Researcher: The target is a PilZ domain-containing protein from Gammaproteobacteria.

Target sequence: MATNFNNERYYTSAGDIFSVLRTLQADRSGISIQFSGNGKMYNSLVLGVELKSRSFHLDEFTPREAHKQAQAGTPFSLRASINGIRVHAKDLVVEKVRKDSDGLYYEIKFPERLLYLQRRDAFRAWVPGTLMVASSCTNKKHPEGIKGRILNMSATGFRLQVDGKVEPAPAMLEEFALVISLPLIDHDLSCPVEAVYAEYQQERNQTTLGFRFGDMNRADQVAVNRFVTQLQRESIA

Starting minibinder: SEEERRKLLADRLYNALQRIIRLYRENREEFERNGINHEEAVRILWRRYNSFMKFMGRRERRRIRRLINEFEEEEE

Co-folded model of the target and the binder:
Amino acid sequence: MATNFNNERYYTSAGDIFSVLRTLQADRSGISIQFSGNGKMYNSLVLGVELKSRSFHLDEFTPREAHKQAQAGTPFSLRASINGIRVHAKDLVVEKVRKDSDGLYYEIKFPERLLYLQRRDAFRAWVPGTLMVASSCTNKKHPEGIKGRILNMSATGFRLQVDGKVEPAPAMLEEFALVISLPLIDHDLSCPVEAVYAEYQQERNQTTLGFRFGDMNRADQVAVNRFVTQLQRESIA
Amino acid sequence: SEEERRKLLADRLYNALQRIIRLYRENREEFERNGINHEEAVRILWRRYNSFMKFMGRRERRRIRRLINEFEEEEE
């Protein structure tokens, strides 16, 4: 019996797209460019992102041969990675070719949707409903904490089920402070986490959030791995 | 400072690419016997640039792109 985990999500809100592009800019993530009908890959960087005009800027594509297709408005796709999570946008066109004292750059409108694919980095163990693993994720926007039940956990992250709608909804890569007690191993985990997924299910009035762990010390990493392993043993029994 | 580090890295990359270009020009027949023609040499330069482009500012990247573009334009 195959359990299929498909984490493909399309982000369509301007705010979410802005947040992802700003993260690519801030991290100086390498941008892979591929024109429609052409298998060759080109390179760029995000230079700027403007929410009000819903546009962003890419540095001159390299190698230079790409410029003819960029100038002609040939549709292209953009691929990048944020901490192992793949970002993909299709059907982009260069709206304007611009130049300043530092060279050429391109103005592109936000895509209609942005694919955000979470890679599975480690085995995920489901937390049985009879084992109530409660957690709290806090930050400035959520000072009382987003409280919920852990649905599953891996070495790199977890999913949280929250009763009701989470307001404001967590943005992509928004940082939180996690506090959780891991019951099977008697370990208290406290570490930074980043939101990577949010979905409200109106029919059930529940929100599912995905978080990935930030920097953890070795003891916390060992504890998470042991907890995941113990969950696997319990589920087999 | 971060700015000074970025400028230093860019200068080092620029000089390294210039040396590769010089070595190719001076030893073209040897490179070609080993399967590195002009087109492949250009690809090597772009791979090096791409590996470091995020560690440089826009002005430094433009300078290096110009160096590689000038070499690419040479008919060989």
């Amino acid at each position: 019996m195959a359990t299929n985990f498909n984490n493909e999500r399309y982000y369509t809100s301007a705010g979410d797209i802005f947040s992802v592009l700003r993260t690519l800019q801030a991290d100086r993530s390498g941008i892979s460019i591929q024109f429609s009908g052409n298998g060759k890959m080109y390179n760029s960087l995000v230079l700027g992102v403007e929410l009000k005009s819903r546009s962003f800027h890419l540095d001159e594509f390299t190698p230079r041969e790409a410029h003819k297709q960029a100038q002609a408005g040939t549709p292209f796709s953009l691929r990048a990675s944020i901490n192992g999570i793949r970002v993909h946008a299709k059907d982009l066109v260069v709206e304007k070719v611009r130049k300043d004292s530092d060279g050429l750059y391109y103005e592109i409108k936000f895509p209609e949707r942005l694919l955000y694919l979470q890679r599975r980095d480690a085995f995920r163990a489901w937390v049985p409903g009879t084992l109530m693993v409660a957690s709290s994720c806090t930050n400035k926007k959520h000072p009382e904490g987003i409280k919920g039940r852990i649905l599953n956990m891996s070495a790199t992250g977890f999913r949280l089920q929250v009763d009701g709608k989470v307001e404001p909804a967590p943005a992509m890569l928004e940082e939180f402070a996690l506090v959780i007690s891991l019951p099977l191993i008697d370990h208290d985990l406290s570490c930074p986490v980043e939101a990577v997924y949010a979905e409200y299910q109106q029919e059930r009035n529940q929100t599912t959030l995905g978080f990935r762990f930030g920097d953890m010390n070795r003891a916390d990493q060992v504890a998470v791995n042991r907890f995941v392993t113990q969950l696997q043993r319990e589920s087999i029994a | 400072s971060e700015e000074e580090r970025r400028k230093l890295l860019a200068d080092r990359l620029y000089n390294a690419l210039q040396r590769i270009i010089r070595l190719y020009r001076e030893n073209r027949e040897e490179f070609e016997r080993n399967g590195i023609n002009h087109e492949e040499a250009v690809r090597i330069l772009w791979r090096r640039y791409n590996s470091f482009m995020k560690f440089m500012g826009r002005r430094e990247r433009r300078r290096i792109r110009r160096l590689i573009n000038e070499f690419e334009e040479e008919e060989e």

Modeller: All structures and binding effects discussed here are computed predictions, not measurements.

Researcher: The first variant gives the binder lysine in place of Arg6 and glycine in place of Asn50. Arg6 lies near the like-charged target Arg28, and Asn50 rests against target Asn43. What happens?

Modeller: It comes out behind the starting design in the prediction. Lys6 keeps a positive charge near Arg28, while Gly50 hardly reaches Asn43. Glycine may cost both packing and stability in helix 2, though the changes aren't separated.

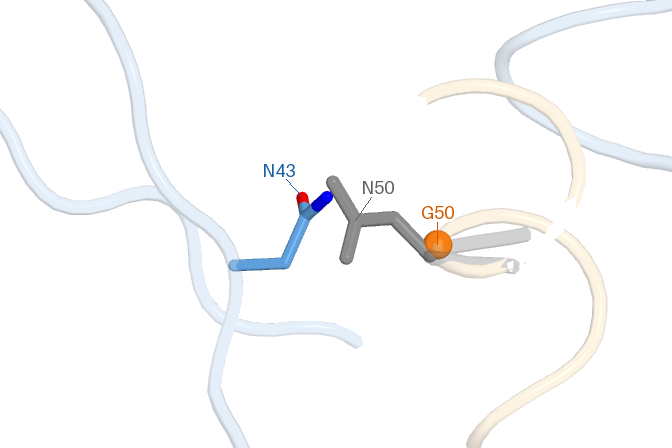
Glycine in place of Asn50 beside target Asn43, with the old side chain gray, the new residue orange and target residues blue. Dashes in these pictures mark polar contacts in a single prediction; the text goes by what most predictions agree on, which may be fewer bonds.

Researcher: What about arginine in place of Lys54? This binder loop residue touches target Arg28 and hydrogen-bonds to it through its own backbone.

Modeller: The score is about level, so the starting design stays. Arg54 keeps those contacts and adds hydrogen bonds to the backbone of target Asp27 and Arg28, with no evident benefit.

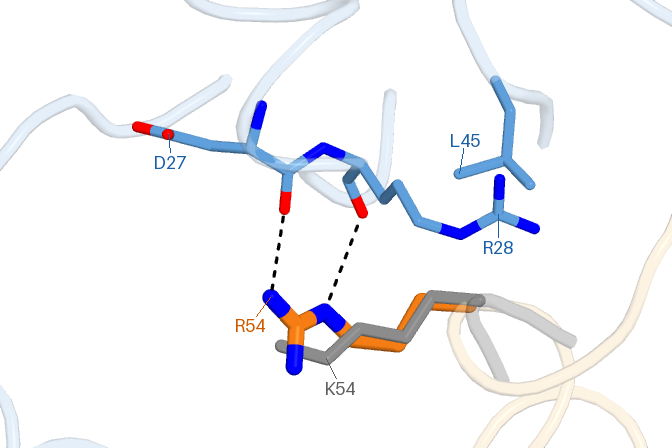
Arginine in place of Lys54, with target Asp27, Arg28 and Leu45.

Researcher: And leucine in place of Met56, with tyrosine in place of Arg62? Met56 grazes target Arg28 from the loop. Arg62, in helix 3, hydrogen-bonds to the target's Ser101 backbone and touches its Gly103.

Modeller: The prediction is essentially a tie, and neither change is kept. Leu56 remains marginal, while Tyr62 trades the hydrogen bond for a position against target Asp102 and Gly103.

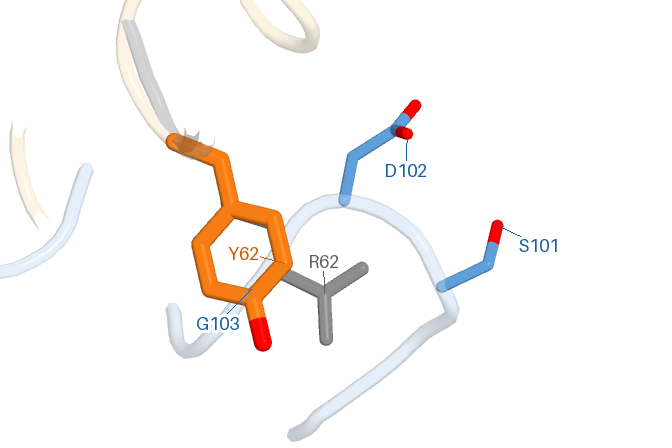
Tyrosine in place of Arg62, with target Ser101, Asp102 and Gly103.

Researcher: Binder Arg65, in helix 3, forms salt bridges with the target's Asp59 and Glu60 and touches its Thr62. How does glutamine in place of Arg65 fare?

Modeller: About the same by the score, so Arg65 stays. Glutamine keeps only the Thr62 contact, and binder Tyr49 loses touch with that residue. Binder Arg62 picks up a salt bridge to Asp59, which may compensate.

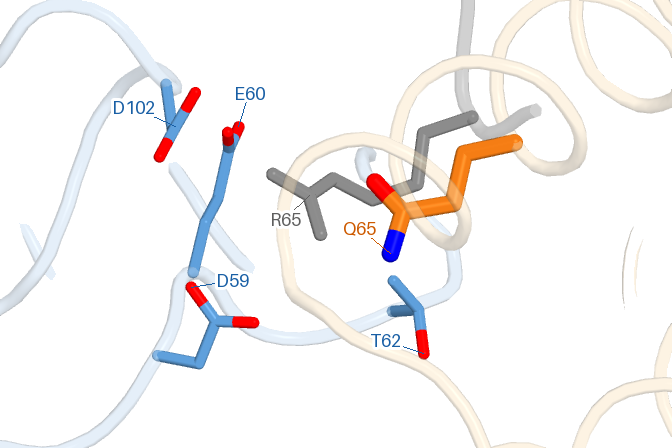
Glutamine in place of Arg65, with target Asp59, Glu60, Thr62 and Asp102.

Researcher: Further along that helix, what about arginine in place of Asn69, which leans on target Arg64?

Modeller: That variant is inferior by the score. Arg69 gains a salt bridge to target Glu60 but brings its positive charge beside Arg64, and the repulsion may outweigh the gain.

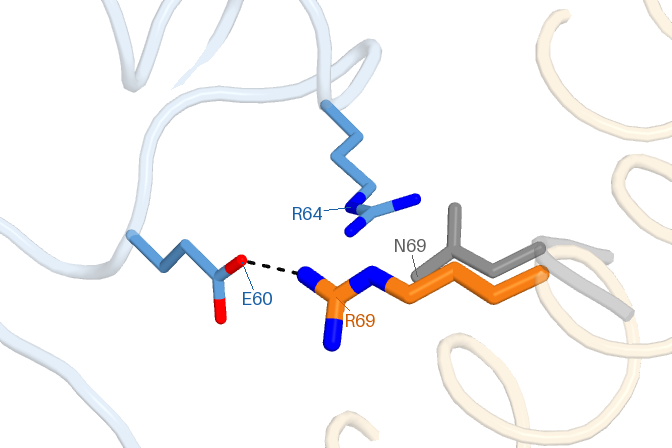
Arginine in place of Asn69, with target Glu60 and Arg64.

Researcher: And histidine in place of Lys54, the loop residue that lies against target Arg28 and bonds to it?

Modeller: It comes out far behind in the prediction. His54 still touches Arg28, but the backbone hydrogen bond goes, the binder shifts, and its Met53 loses target Leu45. A short, rigid ring probably fits poorly where a long, flexible, positive side chain sat.

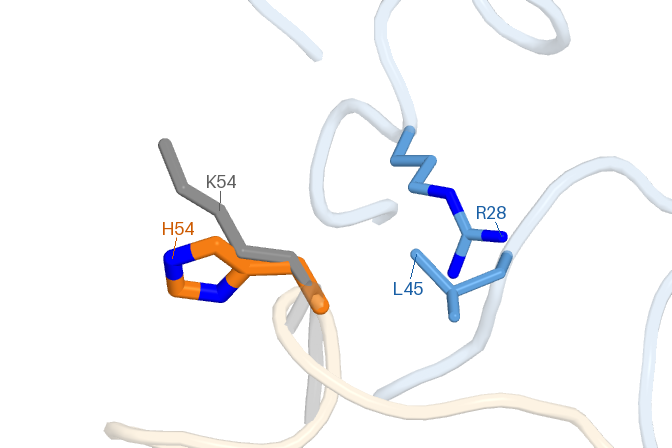
Histidine in place of Lys54, with target Arg28 and Leu45.

Researcher: Next is valine in place of Asn50, with aspartate in place of Glu73. Asn50 contacts target Asn43, while Glu73, late in helix 3, lies against target Arg64 and forms a salt bridge with it.

Modeller: This pair is superior by the score and becomes the best design so far. Val50 keeps the Asn43 contact, and Asp73 keeps the salt bridge without the packing. Valine may offer a better nonpolar surface, but either change could be responsible.

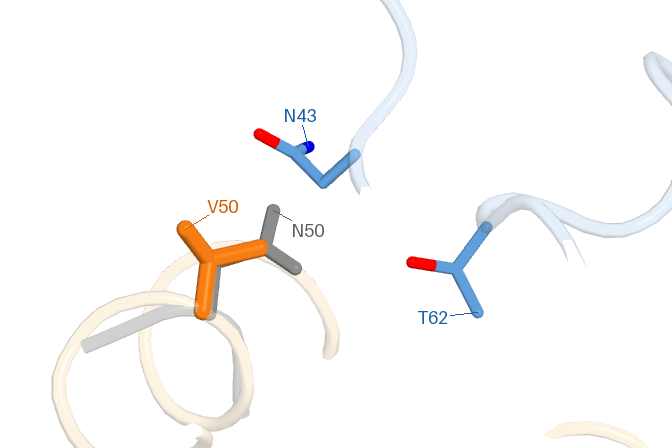
Valine in place of Asn50, with target Asn43 and Thr62.

Researcher: On that design, what about asparagine in place of Trp46 and arginine in place of Lys54? Trp46, in helix 2, covers target Thr62 and Pro63, and Lys54 now simply rests on target Arg28.

Modeller: The variant comes out ahead in the prediction, and both changes carry forward. Asn46 touches Pro63, and Arg54 hydrogen-bonds to the backbone of target Asp27 and Arg28. Binder Met53 also gains contact with target Ser44, and binder Glu72 with target Arg64. Arg54 alone made little difference earlier, so the gain may depend on removing the bulky tryptophan or on the combination.

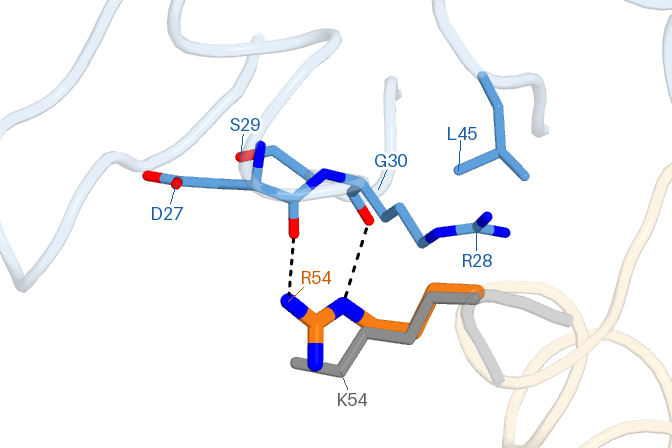
Arginine in place of Lys54, with target Asp27, Arg28, Ser29, Gly30 and Leu45.

Researcher: Helix 3 now gets lysine in place of Arg61 and aspartate in place of Glu72. Arg61 touches the target's Leu45, pairs with its Asp59 and lies near its Arg28. Glu72 rests against target Arg64 in a salt bridge.

Modeller: By the score, this is far inferior. Both salt bridges and the Leu45 contact survive, though Asp72 loses the packing against Arg64. Shorter side chains may fit less well, but the contacts don't explain so large a drop.

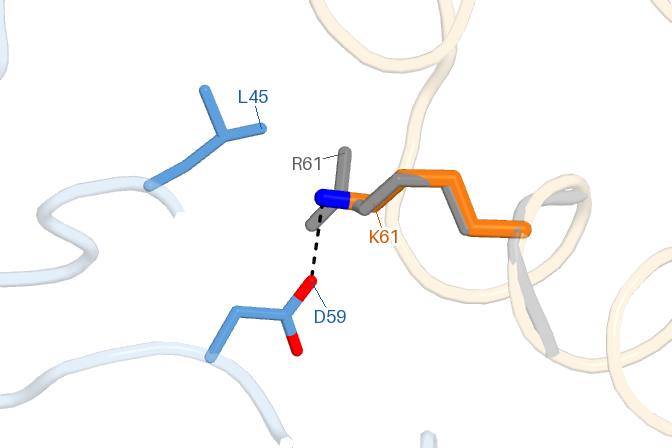
Lysine in place of Arg61, with target Leu45 and Asp59.

Researcher: What of tyrosine in place of Gly57 and lysine in place of Arg59? The binder's loop glycine skims target Arg28, and its Arg59 forms a salt bridge with target Asp102.

Modeller: The prediction hardly moves, and neither is adopted. Tyr57 finds no lasting contact, and Lys59 only brushes Asp102, suggesting that this salt bridge is dispensable.

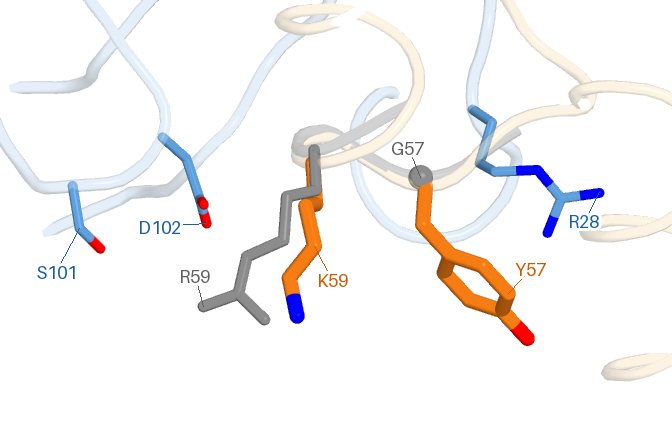
Lysine in place of Arg59 and tyrosine in place of Gly57, with target Arg28, Ser101 and Asp102.

Researcher: How about histidine in place of Arg54 and serine in place of Met56? Arg54 hydrogen-bonds to the backbone of target Asp27 and Arg28, while Met56 now bonds to Arg28 through its own backbone.

Modeller: In the prediction it falls far behind the best design so far. Ser56 preserves its backbone bond, but His54 merely lies against Arg28. Histidine is the likelier cause, since it was costly on its own too.

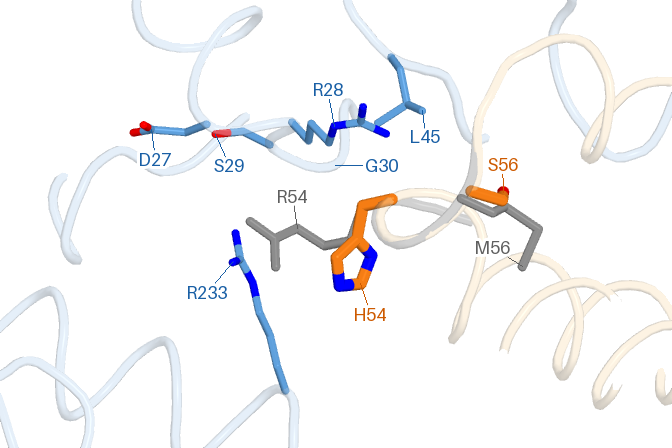
Histidine in place of Arg54 and serine in place of Met56, with target Asp27, Arg28, Ser29, Gly30, Leu45 and Arg233.

Researcher: And lysine in place of both Gly57 and Arg58? Unlike the glycine, Arg58 in helix 3 is well engaged with the target, touching Leu47 and Asp102, bridging to Asp59 and Asp100, and hydrogen-bonding to the Gly103 backbone.

Modeller: It comes out behind in the prediction. Lys57 scarcely meets target Arg28. Lys58 adds packing against target Gly103 and Tyr105 but loses Asp59. Arginine's broad, forked tip probably spans the aspartates better, although Lys57 may share the blame.

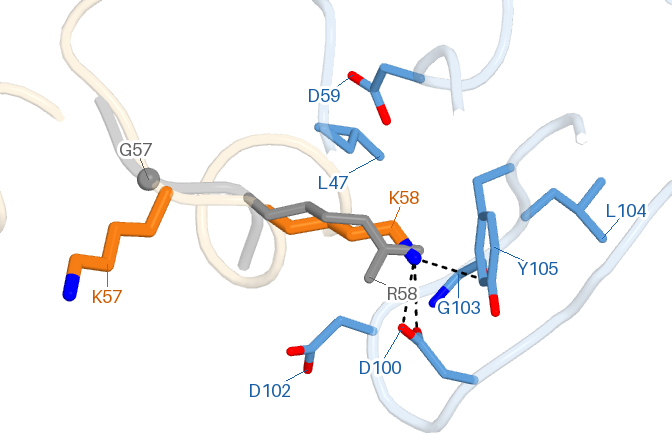
Lysine in place of Arg58 and Gly57, with target Leu47, Asp59, Asp100, Asp102, Gly103, Leu104 and Tyr105.

Researcher: What happens with asparagine in place of Arg59 and aspartate in place of Asn69? Both sit in helix 3, with Arg59 pairing with target Asp102 and Asn69 touching target Arg64.

Modeller: The pair is inferior by the score. Asn59 almost loses Asp102, while Asp69 gains a salt bridge to Arg64. Since lysine was tolerated at binder position 59, losing positive charge near that acidic target loop may be the cost, but Asp69 could also contribute.

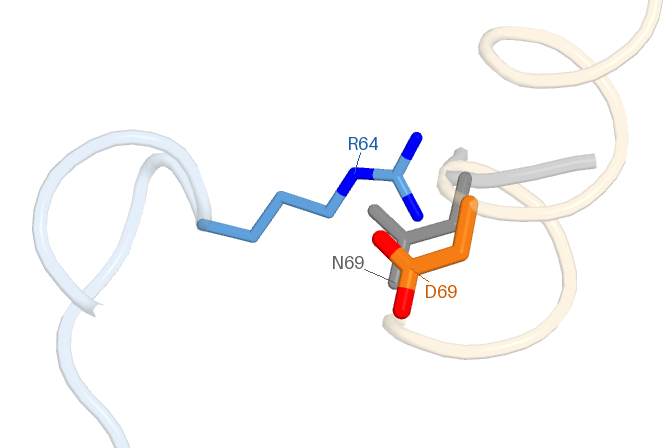
Aspartate in place of Asn69, with target Arg64.

Researcher: And tyrosine in place of Arg62 on its own? The arginine now hydrogen-bonds to the target's Ser101 backbone and touches its Asp102.

Modeller: This comes out ahead in the prediction and becomes the best design so far. Tyr62 lies against target Asp102 and Gly103, and binder Arg59 gains packing against Asp102. A flat ring may suit the surface that glycine leaves open. The earlier tie included Leu56 and preceded the other kept changes, so the benefit seems to depend on context.

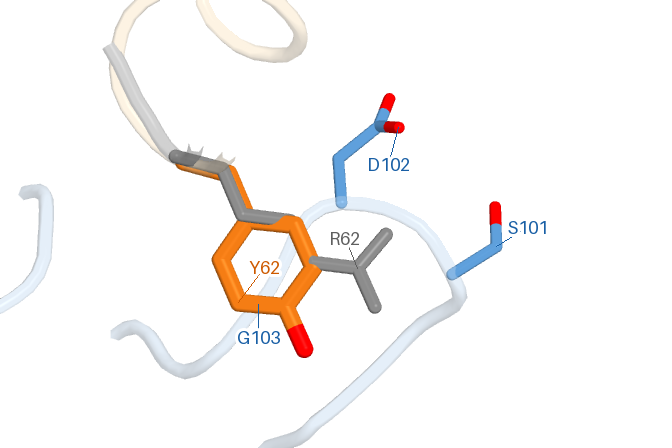
Tyrosine in place of Arg62, with target Ser101, Asp102 and Gly103.

Researcher: What about glutamine in place of Met53? From the binder's loop, the methionine contacts target Asn43, Ser44 and Leu45.

Modeller: By the score, glutamine is inferior. Of those contacts it keeps only Leu45, although binder Val50 gains target Thr62. A polar amide probably settles onto this strand less well than methionine's flexible, nonpolar end.

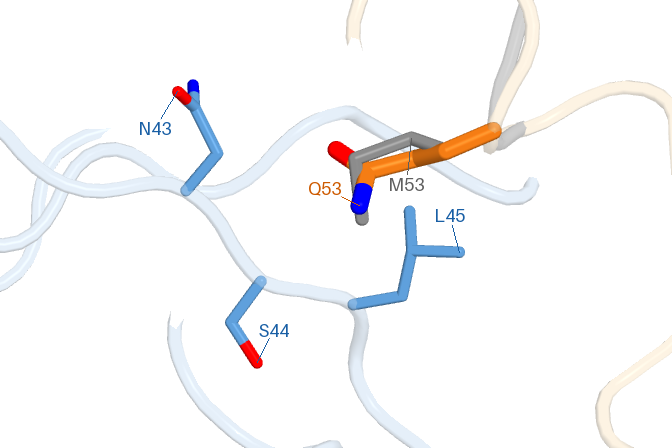
Glutamine in place of Met53, with target Asn43, Ser44 and Leu45.

Researcher: And glutamine in place of Met53 together with alanine in place of Glu4, a helix 1 residue with no lasting target contact?

Modeller: That also comes out behind in the prediction. Ala4 stays unengaged, and Gln53 again loses target Asn43 and Ser44, which points to the missing methionine.

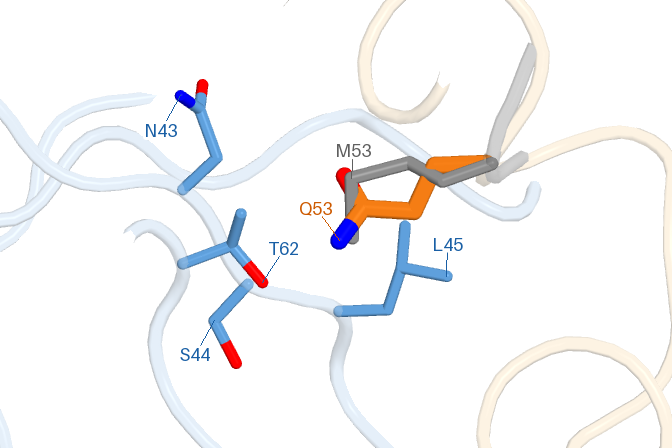
Glutamine in place of Met53, with target Asn43, Ser44, Leu45 and Thr62.

Researcher: Which design is best overall?

Modeller: The binder carrying Asn46, Val50, Arg54, Tyr62 and Asp73. It is far superior to the start by the score, and its interface is predicted with confidence.

Final sequence: SEEERRKLLADRLYNALQRIIRLYRENREEFERNGINHEEAVRILNRRYVSFMRFMGRRERYRIRRLINEFEDEEE

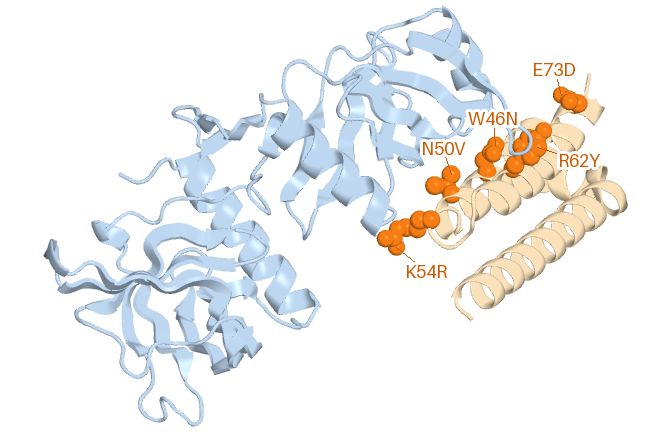
The whole final complex, with the target pale blue, the binder pale orange and the side chains that differ from the start as orange spheres.

Researcher: So what does this target want from a binder?

Modeller: The predictions favor positive side chains facing the target's acidic Asp59, Glu60, Asp100 and Asp102. Arginine seems preferable at binder positions 58 and 61, while 59 tolerates lysine and 65 tolerates glutamine. They also favor methionine at 53 against target Asn43 to Leu45, a long positive side chain at 54 by the backbone of target Asp27 and Arg28, and, in this design, tyrosine at 62 over target Gly103. Acidic residues at 72 and 73 pair with target Arg64. Binder Asn46, Val50 and Asp73 are supported only in combinations.

The clearest things to avoid in the binder are histidine at 54, glutamine at 53 and arginine at 69. Glycine at 50, lysine at 58 or 61, asparagine at 59 and aspartate at 69 or 72 also look unfavorable, though each appears only alongside another change.